The binder covers a patch of an ABC transporter substrate-binding protein from Eubacteriales, possibly a single domain of it. The patch centres on a helix displaying histidine, serine, glutamate, leucine and arginine, next to a loop that carries a methionine. The binder is a helical miniprotein of 70 residues.

Target sequence: MSVLVLGGHECMEKDYKSLLREKGYNTKIYTKMPSGLKKRIGNPDAIVLLMSTISHSMAELAIRDAKRKKIPVIKVKNSSKEAFYDCIKDIDKCVGDCSQCKLKCRS

Starting binder: PAEMVYNYLVRKFGVRELREIARQEGSFEIMTGLAELALEEMGFDVDEPDNKEFAKSVASFAIERLRALN

Modelled complex:
């Protein structure tokens, strides 16, 4: 099972990966807009957007692509470990039912 | 007509962020995606082939305009 994380701080990448690994997810992280974003999004089981650090354009493109691919999106308002964990603790519910996955943390 | 969509993008994202995009690898692909997003928000059906081609025209226009802003 895989999760794509967009945004965040480069220094926090290991923390994001560790928290998702505890829930059994493999994680890819892009803290900056990569070339070929649409190709790199692929078909993960969920996408996590770190809203305080992600660029506005990257967020909008990711949301559009996820909606078209019916991939659940989790929006995390800040990049702290606690905020990240609080938003992803119910990620299994999102992966199982994309229509329920409108988790949105305050930013 | 491409300028109208470009102006929409500037209002939505700001020129600073759009300039950074215009200077990246894959800028045309990224900007085409933003142009399609803008057209959808303006009420166009971006699955229509003519609108998809227009989005590419907007992307080319935007990149040229943004790179010229030095």
């Amino acid at each position: 099972m895989s999760v794509l994380v967009l945004g965040g701080h480069e220094c926090m990448e290991k923390d994001y990966k560790s928290l998702l690994r505890e829930k059994g997810y493999n994680t890819k992280i892009y803290t900056k807009m990569p070339s070929g974003l649409k190709k790199r999004i692929g078909n993960p089981d969920a996408i996590v957007l770190l809203m305080s650090t992600i660029s506005h354009s990257m967020a909008e493109l990711a949301i559009r692509d996820a909606k078209r691919k019916k991939i659940p999106v989790i929006k995390v308002k800040n990049s702290s470990k606690e905020a990240f964990y609080d938003c992803i603790k119910d990620i299994d519910k999102c992966v199982g039912d994309c229509s329920q996955c409108k988790l949105k943390c305050r930013s | 007509p491409a300028e109208m969509v470009y102006n929409y993008l500037v209002r939505k994202f700001g020129v600073r962020e759009l300039r950074e995009i215009a200077r990246q690898e894959g800028s045309f692909e990224i900007m085409t995606g933003l142009a399609e997003l803008a057209l959808e928000e303006m009420g166009f059906d971006v699955d229509e082939p003519d609108n998809k081609e227009f989005a590419k025209s907007v992307a080319s226009f935007a990149i040229e305009r943004l790179r010229a802003l030095n």

All structures here are computed, and each effect on binding comes from a calculated interface score rather than an experiment. The starting binder is the first baseline, and all mutations are in the binder.

The first variant is E29K/L37I, both in helix 3. Glu29 grazes the target's Gly36 and Lys38, while Leu37 rests against its Glu60 and Arg64. The pair is predicted to impair binding severely, and no reliable complex emerges. A new positive charge near Lys38 or a β-branched side chain in the interface could be responsible.

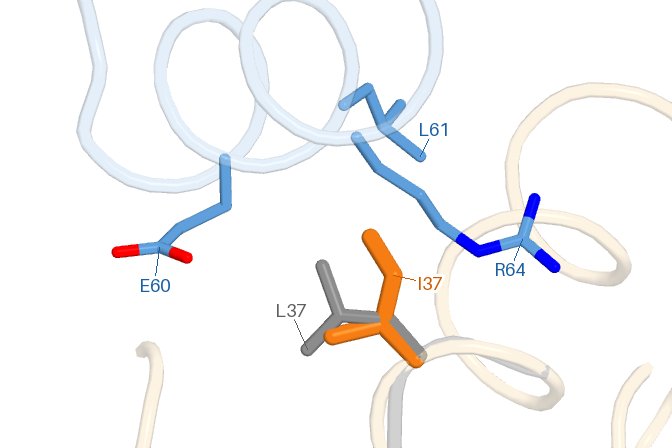
L37I overlaid on the baseline pose beside target Glu60, Leu61 and Arg64, with the old side chain gray, the new one orange and target residues blue. Throughout, dashed lines are the polar contacts of just the one model drawn; a bond that most other predictions lack is treated as absent in the text.

Next comes E17R/G33A/L37N/E41D. Glu17, in helix 2, hydrogen-bonds to the backbone of target His56 and Ser57 and to the Ser57 side chain. Gly33 skims target Leu61, Leu37 contacts Glu60 and Arg64, and Glu41 lies near the like-charged Glu60. This variant is far inferior by the score, with an uncertain placement. Arginine cannot accept hydrogen bonds as glutamate does, and asparagine offers less nonpolar surface than leucine, but no single cause is isolated.

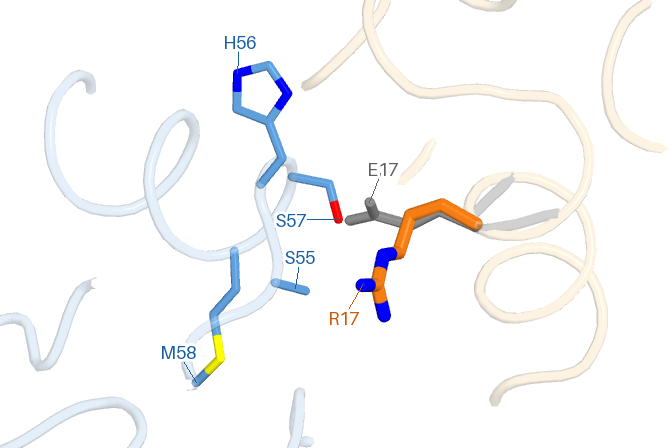
E17R overlaid on the baseline pose, with target Ser55, His56, Ser57 and Met58.

G33D alone adds a side chain where helix 3 only brushes target Leu61. The modelled interface improves, and this becomes the baseline. Asp33 packs against Leu61, as the binder's Leu37 now does too. The side chain probably fills spare room, and its charge may suit the nearby target Lys38, although no salt bridge appears.

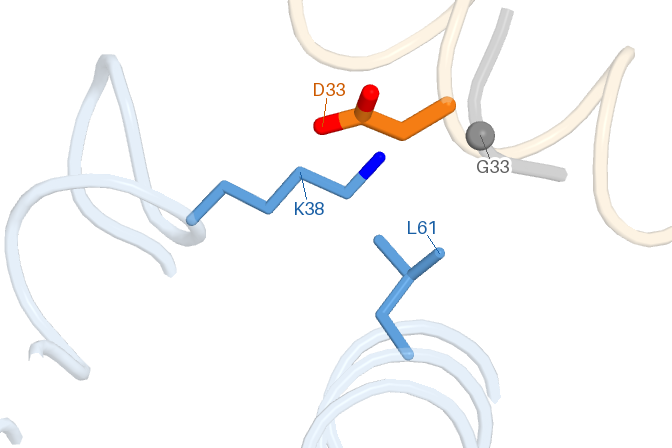
G33D with target Lys38 and Leu61.

E64R reverses the charge of a helix 4 glutamate that has no lasting contact with the target. Predicted binding is essentially unchanged, and the baseline stays. The arginine makes no consistent contact either.

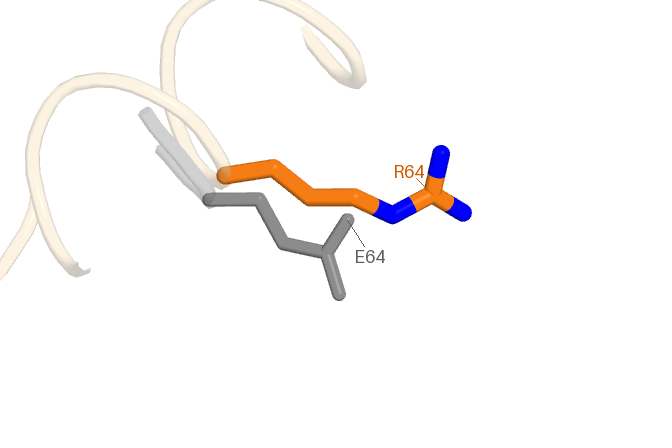
E64R, with no target residue close enough to draw.

F13Y/L37F alters two hydrophobic residues. Phe13, in helix 1, lies against target His56, Ser57 and Glu60, and Leu37 against Glu60, Leu61 and Arg64. By the model, the variant is much less likely to bind, and it cannot be placed with confidence. Both replacements are larger, so either may crowd the target helix.

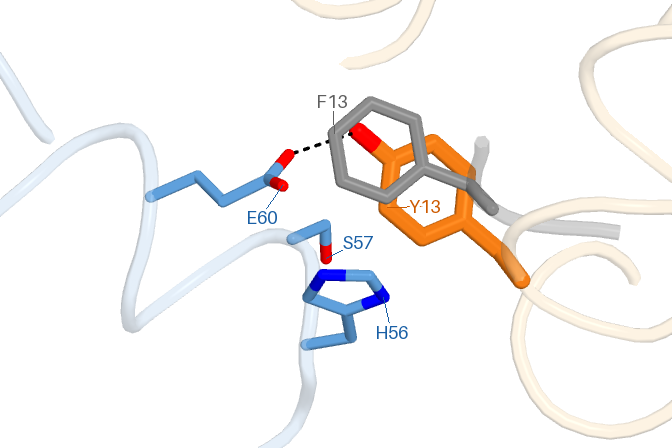
F13Y with target His56, Ser57 and Glu60.

L34Y replaces a helix 3 leucine that sits on target Ser57 and Leu61. The modelled interface deteriorates sharply, leaving no dependable pose. A space that suits leucine may be too tight for a rigid ring with a polar tip.

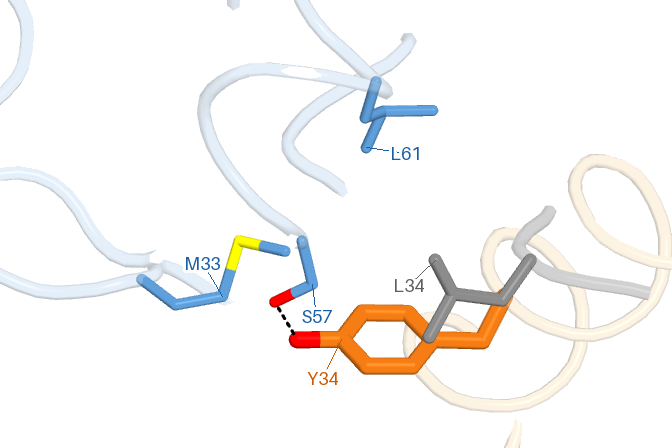
L34Y with target Met33, Ser57 and Leu61.

P1S/R19M changes the N-terminal proline and a helix 2 arginine, neither in steady contact with the target. The pair is predicted to improve binding, and both mutations join the baseline. Ser1 and Met19 form no stable contacts either, so the interface does not explain the gain.

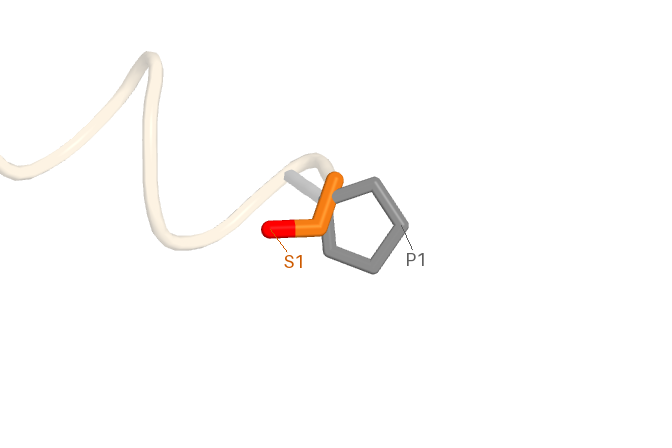
P1S, with no target residue within drawing range.

F13W/E17A/L34M/D47N follows. Phe13, Glu17 and Leu34 together surround target His56 and Ser57, and in the current baseline the loop residue Asp47 forms a salt bridge with target Arg68. The variant is greatly inferior by the score, and its position on the target is unresolved. Removing the Glu17 hydrogen-bonding group, neutralizing Asp47 and reshaping two packing residues could each contribute.

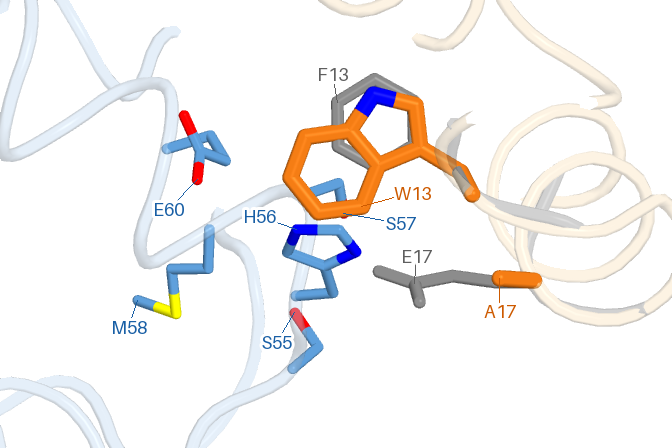
F13W and E17A overlaid on the baseline pose, with target Ser55, His56, Ser57, Met58 and Glu60.

E29H/E41H swaps two helix 3 glutamates, one lightly touching target Gly36 and the other close to the negative charge of target Glu60. The mutations are predicted to impair binding substantially. Neither histidine holds a contact, and the binder's Lys12 loses the salt bridge it has to Glu60 in the baseline. That loss may outweigh any relief of repulsion, though the change at position 29 could also matter.

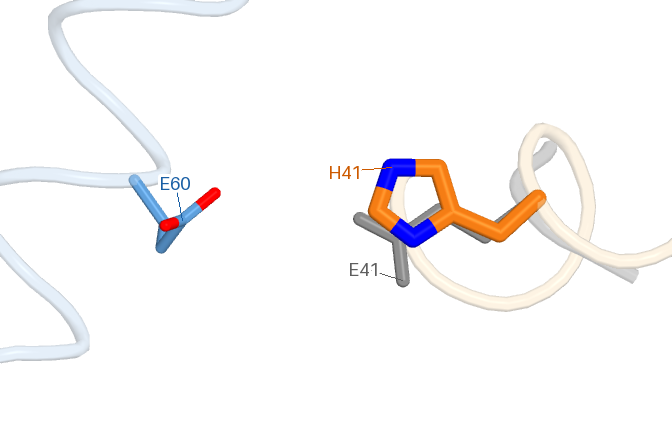
E41H with target Glu60.

E25I mutates a loop glutamate that just reaches target Ser35. By the model, this variant is less likely to bind. Ile25 touches Ser35 just as faintly, so the contacts give no explanation. An exposed loop may simply suit a polar residue better.

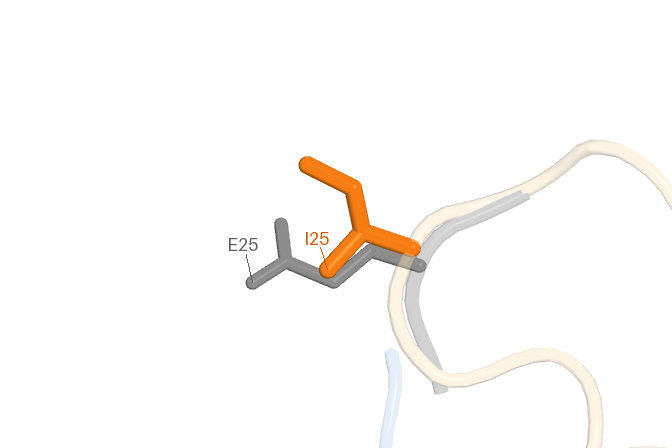
E25I, with no target residue near enough to show.

In F13W/E40D/E41Q/D47Y, the outgoing Phe13 rests on target His56, Ser57 and Glu60. Glu40 forms salt bridges with target Arg64 and Arg68, Asp47 pairs with Arg68, and Glu41 neighbours Glu60. The modelled interface deteriorates badly, with no trustworthy arrangement of the chains. Shortening one acid and removing another may cost the arginine pairings, and tryptophan may not fit, but these effects cannot be separated.

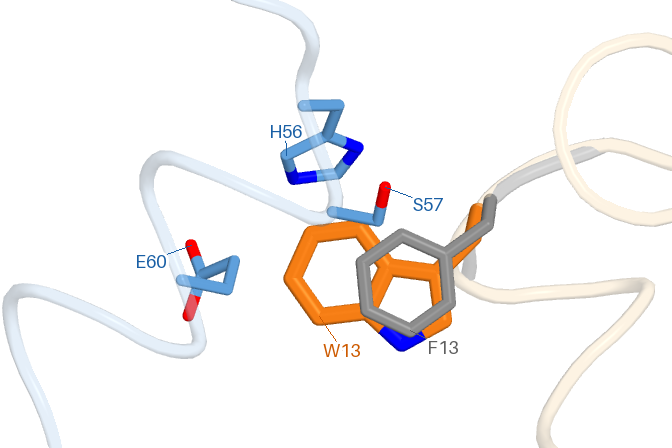
F13W overlaid on the baseline pose, with target His56, Ser57 and Glu60.

F13T changes only the phenylalanine over target His56, Ser57 and Glu60. It is predicted to impair binding heavily, and the model settles on no pose. Threonine is probably too small and polar to cover the same surface.

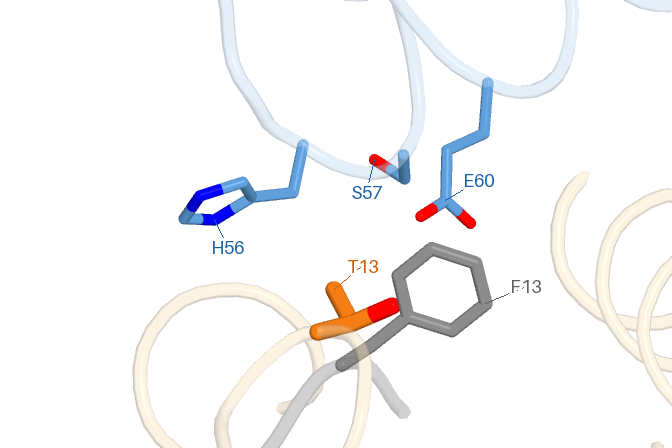
F13T with target His56, Ser57 and Glu60.

K12N replaces the adjacent lysine, which makes a backbone hydrogen bond to target His56 and both packs and forms a salt bridge with Glu60. The result is far inferior by the score. Asn12 keeps the backbone bond but loses both Glu60 interactions, and the binder's Glu41 is no longer near Glu60. Lysine's reach and positive charge therefore seem to matter.

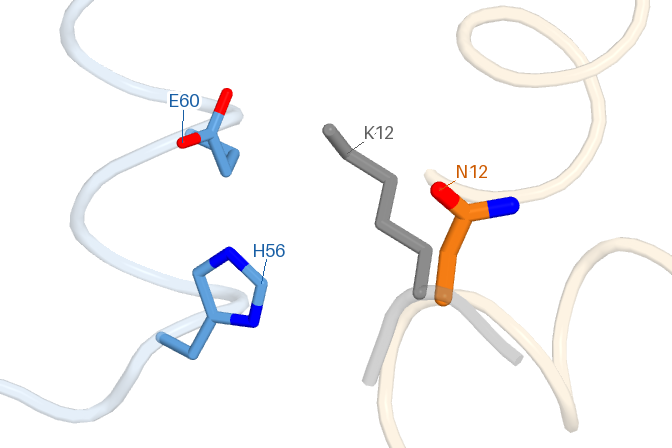
K12N with target His56 and Glu60.

F13H puts a different ring in place of the one lying on target His56, Ser57 and Glu60. The model finds this variant much less likely to bind and gives it no convincing placement. Alongside the threonine result, and the less direct evidence from tyrosine and tryptophan, this suggests that the site needs both the size and the nonpolar character of phenylalanine.

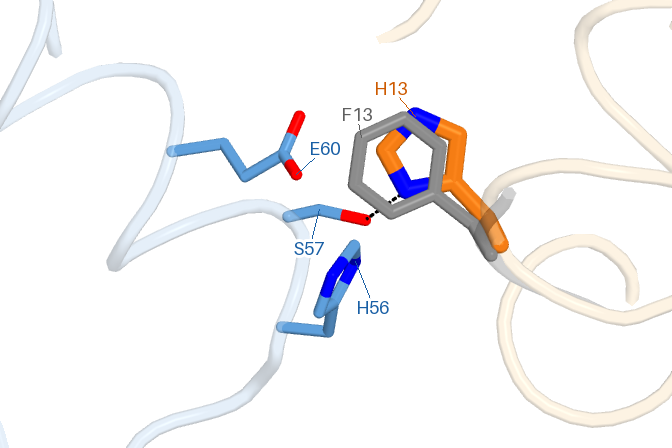
F13H with target His56, Ser57 and Glu60.

D33Y exchanges the aspartate resting on target Leu61 for an aromatic residue. The modelled interface deteriorates, and Asp33 stays. Tyr33 packs against both Lys38 and Leu61, so touching more of the target is not enough. A compact, negative side chain may suit the neighbourhood of Lys38 better.

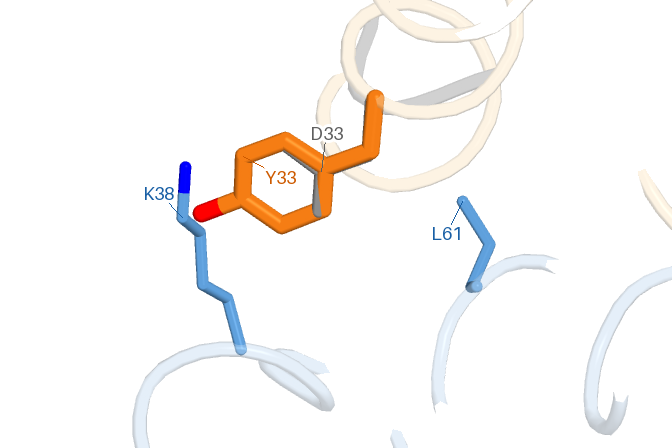
D33Y with target Lys38 and Leu61.

E20D/S27A/I30L/E36D spans helices 2 and 3. Glu20 and Ser27 have no persistent target contacts, Ile30 leans on target Met33, and Glu36 forms a salt bridge with target Arg64. The variant is superior by the score and becomes the baseline. Asp20 and Ala27 stay out of contact, and Leu30 keeps the Met33 packing. Asp36 retains its salt bridge and adds a backbone hydrogen bond with Arg64, while the Asp47–Arg68 bridge disappears. The extra bond may help, as may the helix-forming tendency of alanine and leucine, but no mutation can be credited alone.

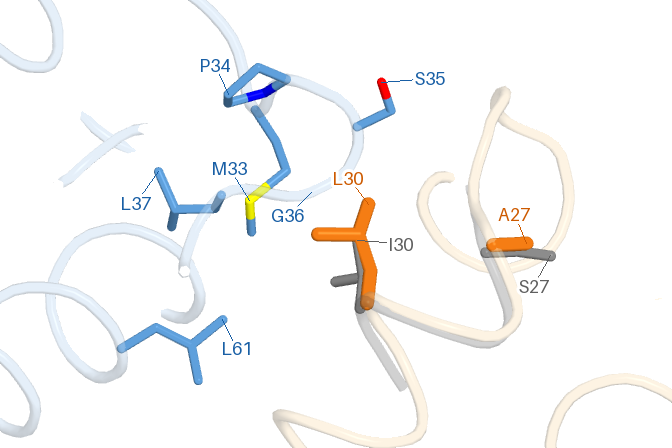
I30L and S27A with target Met33, Pro34, Ser35, Gly36, Leu37 and Leu61.

That variant is the best overall, carrying P1S/R19M/E20D/S27A/I30L/G33D/E36D. Its interface is confidently modelled, and it is predicted to bind far better than the starting design.

Final binder: SAEMVYNYLVRKFGVRELMDIARQEGAFELMTDLADLALEEMGFDVDEPDNKEFAKSVASFAIERLRALN

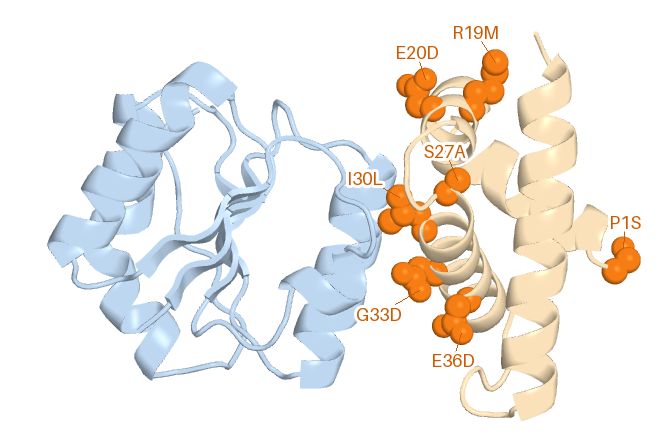
The final complex, with the target pale blue, the binder pale orange and side chains that differ from the start as orange spheres.

Against this target, the predictions favor a close fit along the helix from His56 to Arg68. The clearest preferences, each from single mutations, are the binder's Phe13 over His56, Ser57 and Glu60, Lys12 paired with Glu60, Leu34 against Ser57 and Leu61, and Asp33 rather than glycine or tyrosine beside Leu61.

Other binder positions are supported by their modelled contacts but are changed only in combination, if at all. Glu17 supplies hydrogen-bond acceptors to the target's Ser55–Ser57 stretch, and Leu37 lays an aliphatic side chain across Glu60, Leu61 and Arg64. Acids at 36 and 40 meet target Arg64, with Glu40 also reaching Arg68. At target Met33, Leu30 provides hydrophobic packing and Gln24 a hydrogen bond to the backbone.

The predictions disfavor smaller or more polar residues at binder position 13, a short neutral one at 12, tyrosine at 33 or 34, and isoleucine at 25. They also give no support for replacing Glu41 merely because it sits near a like charge.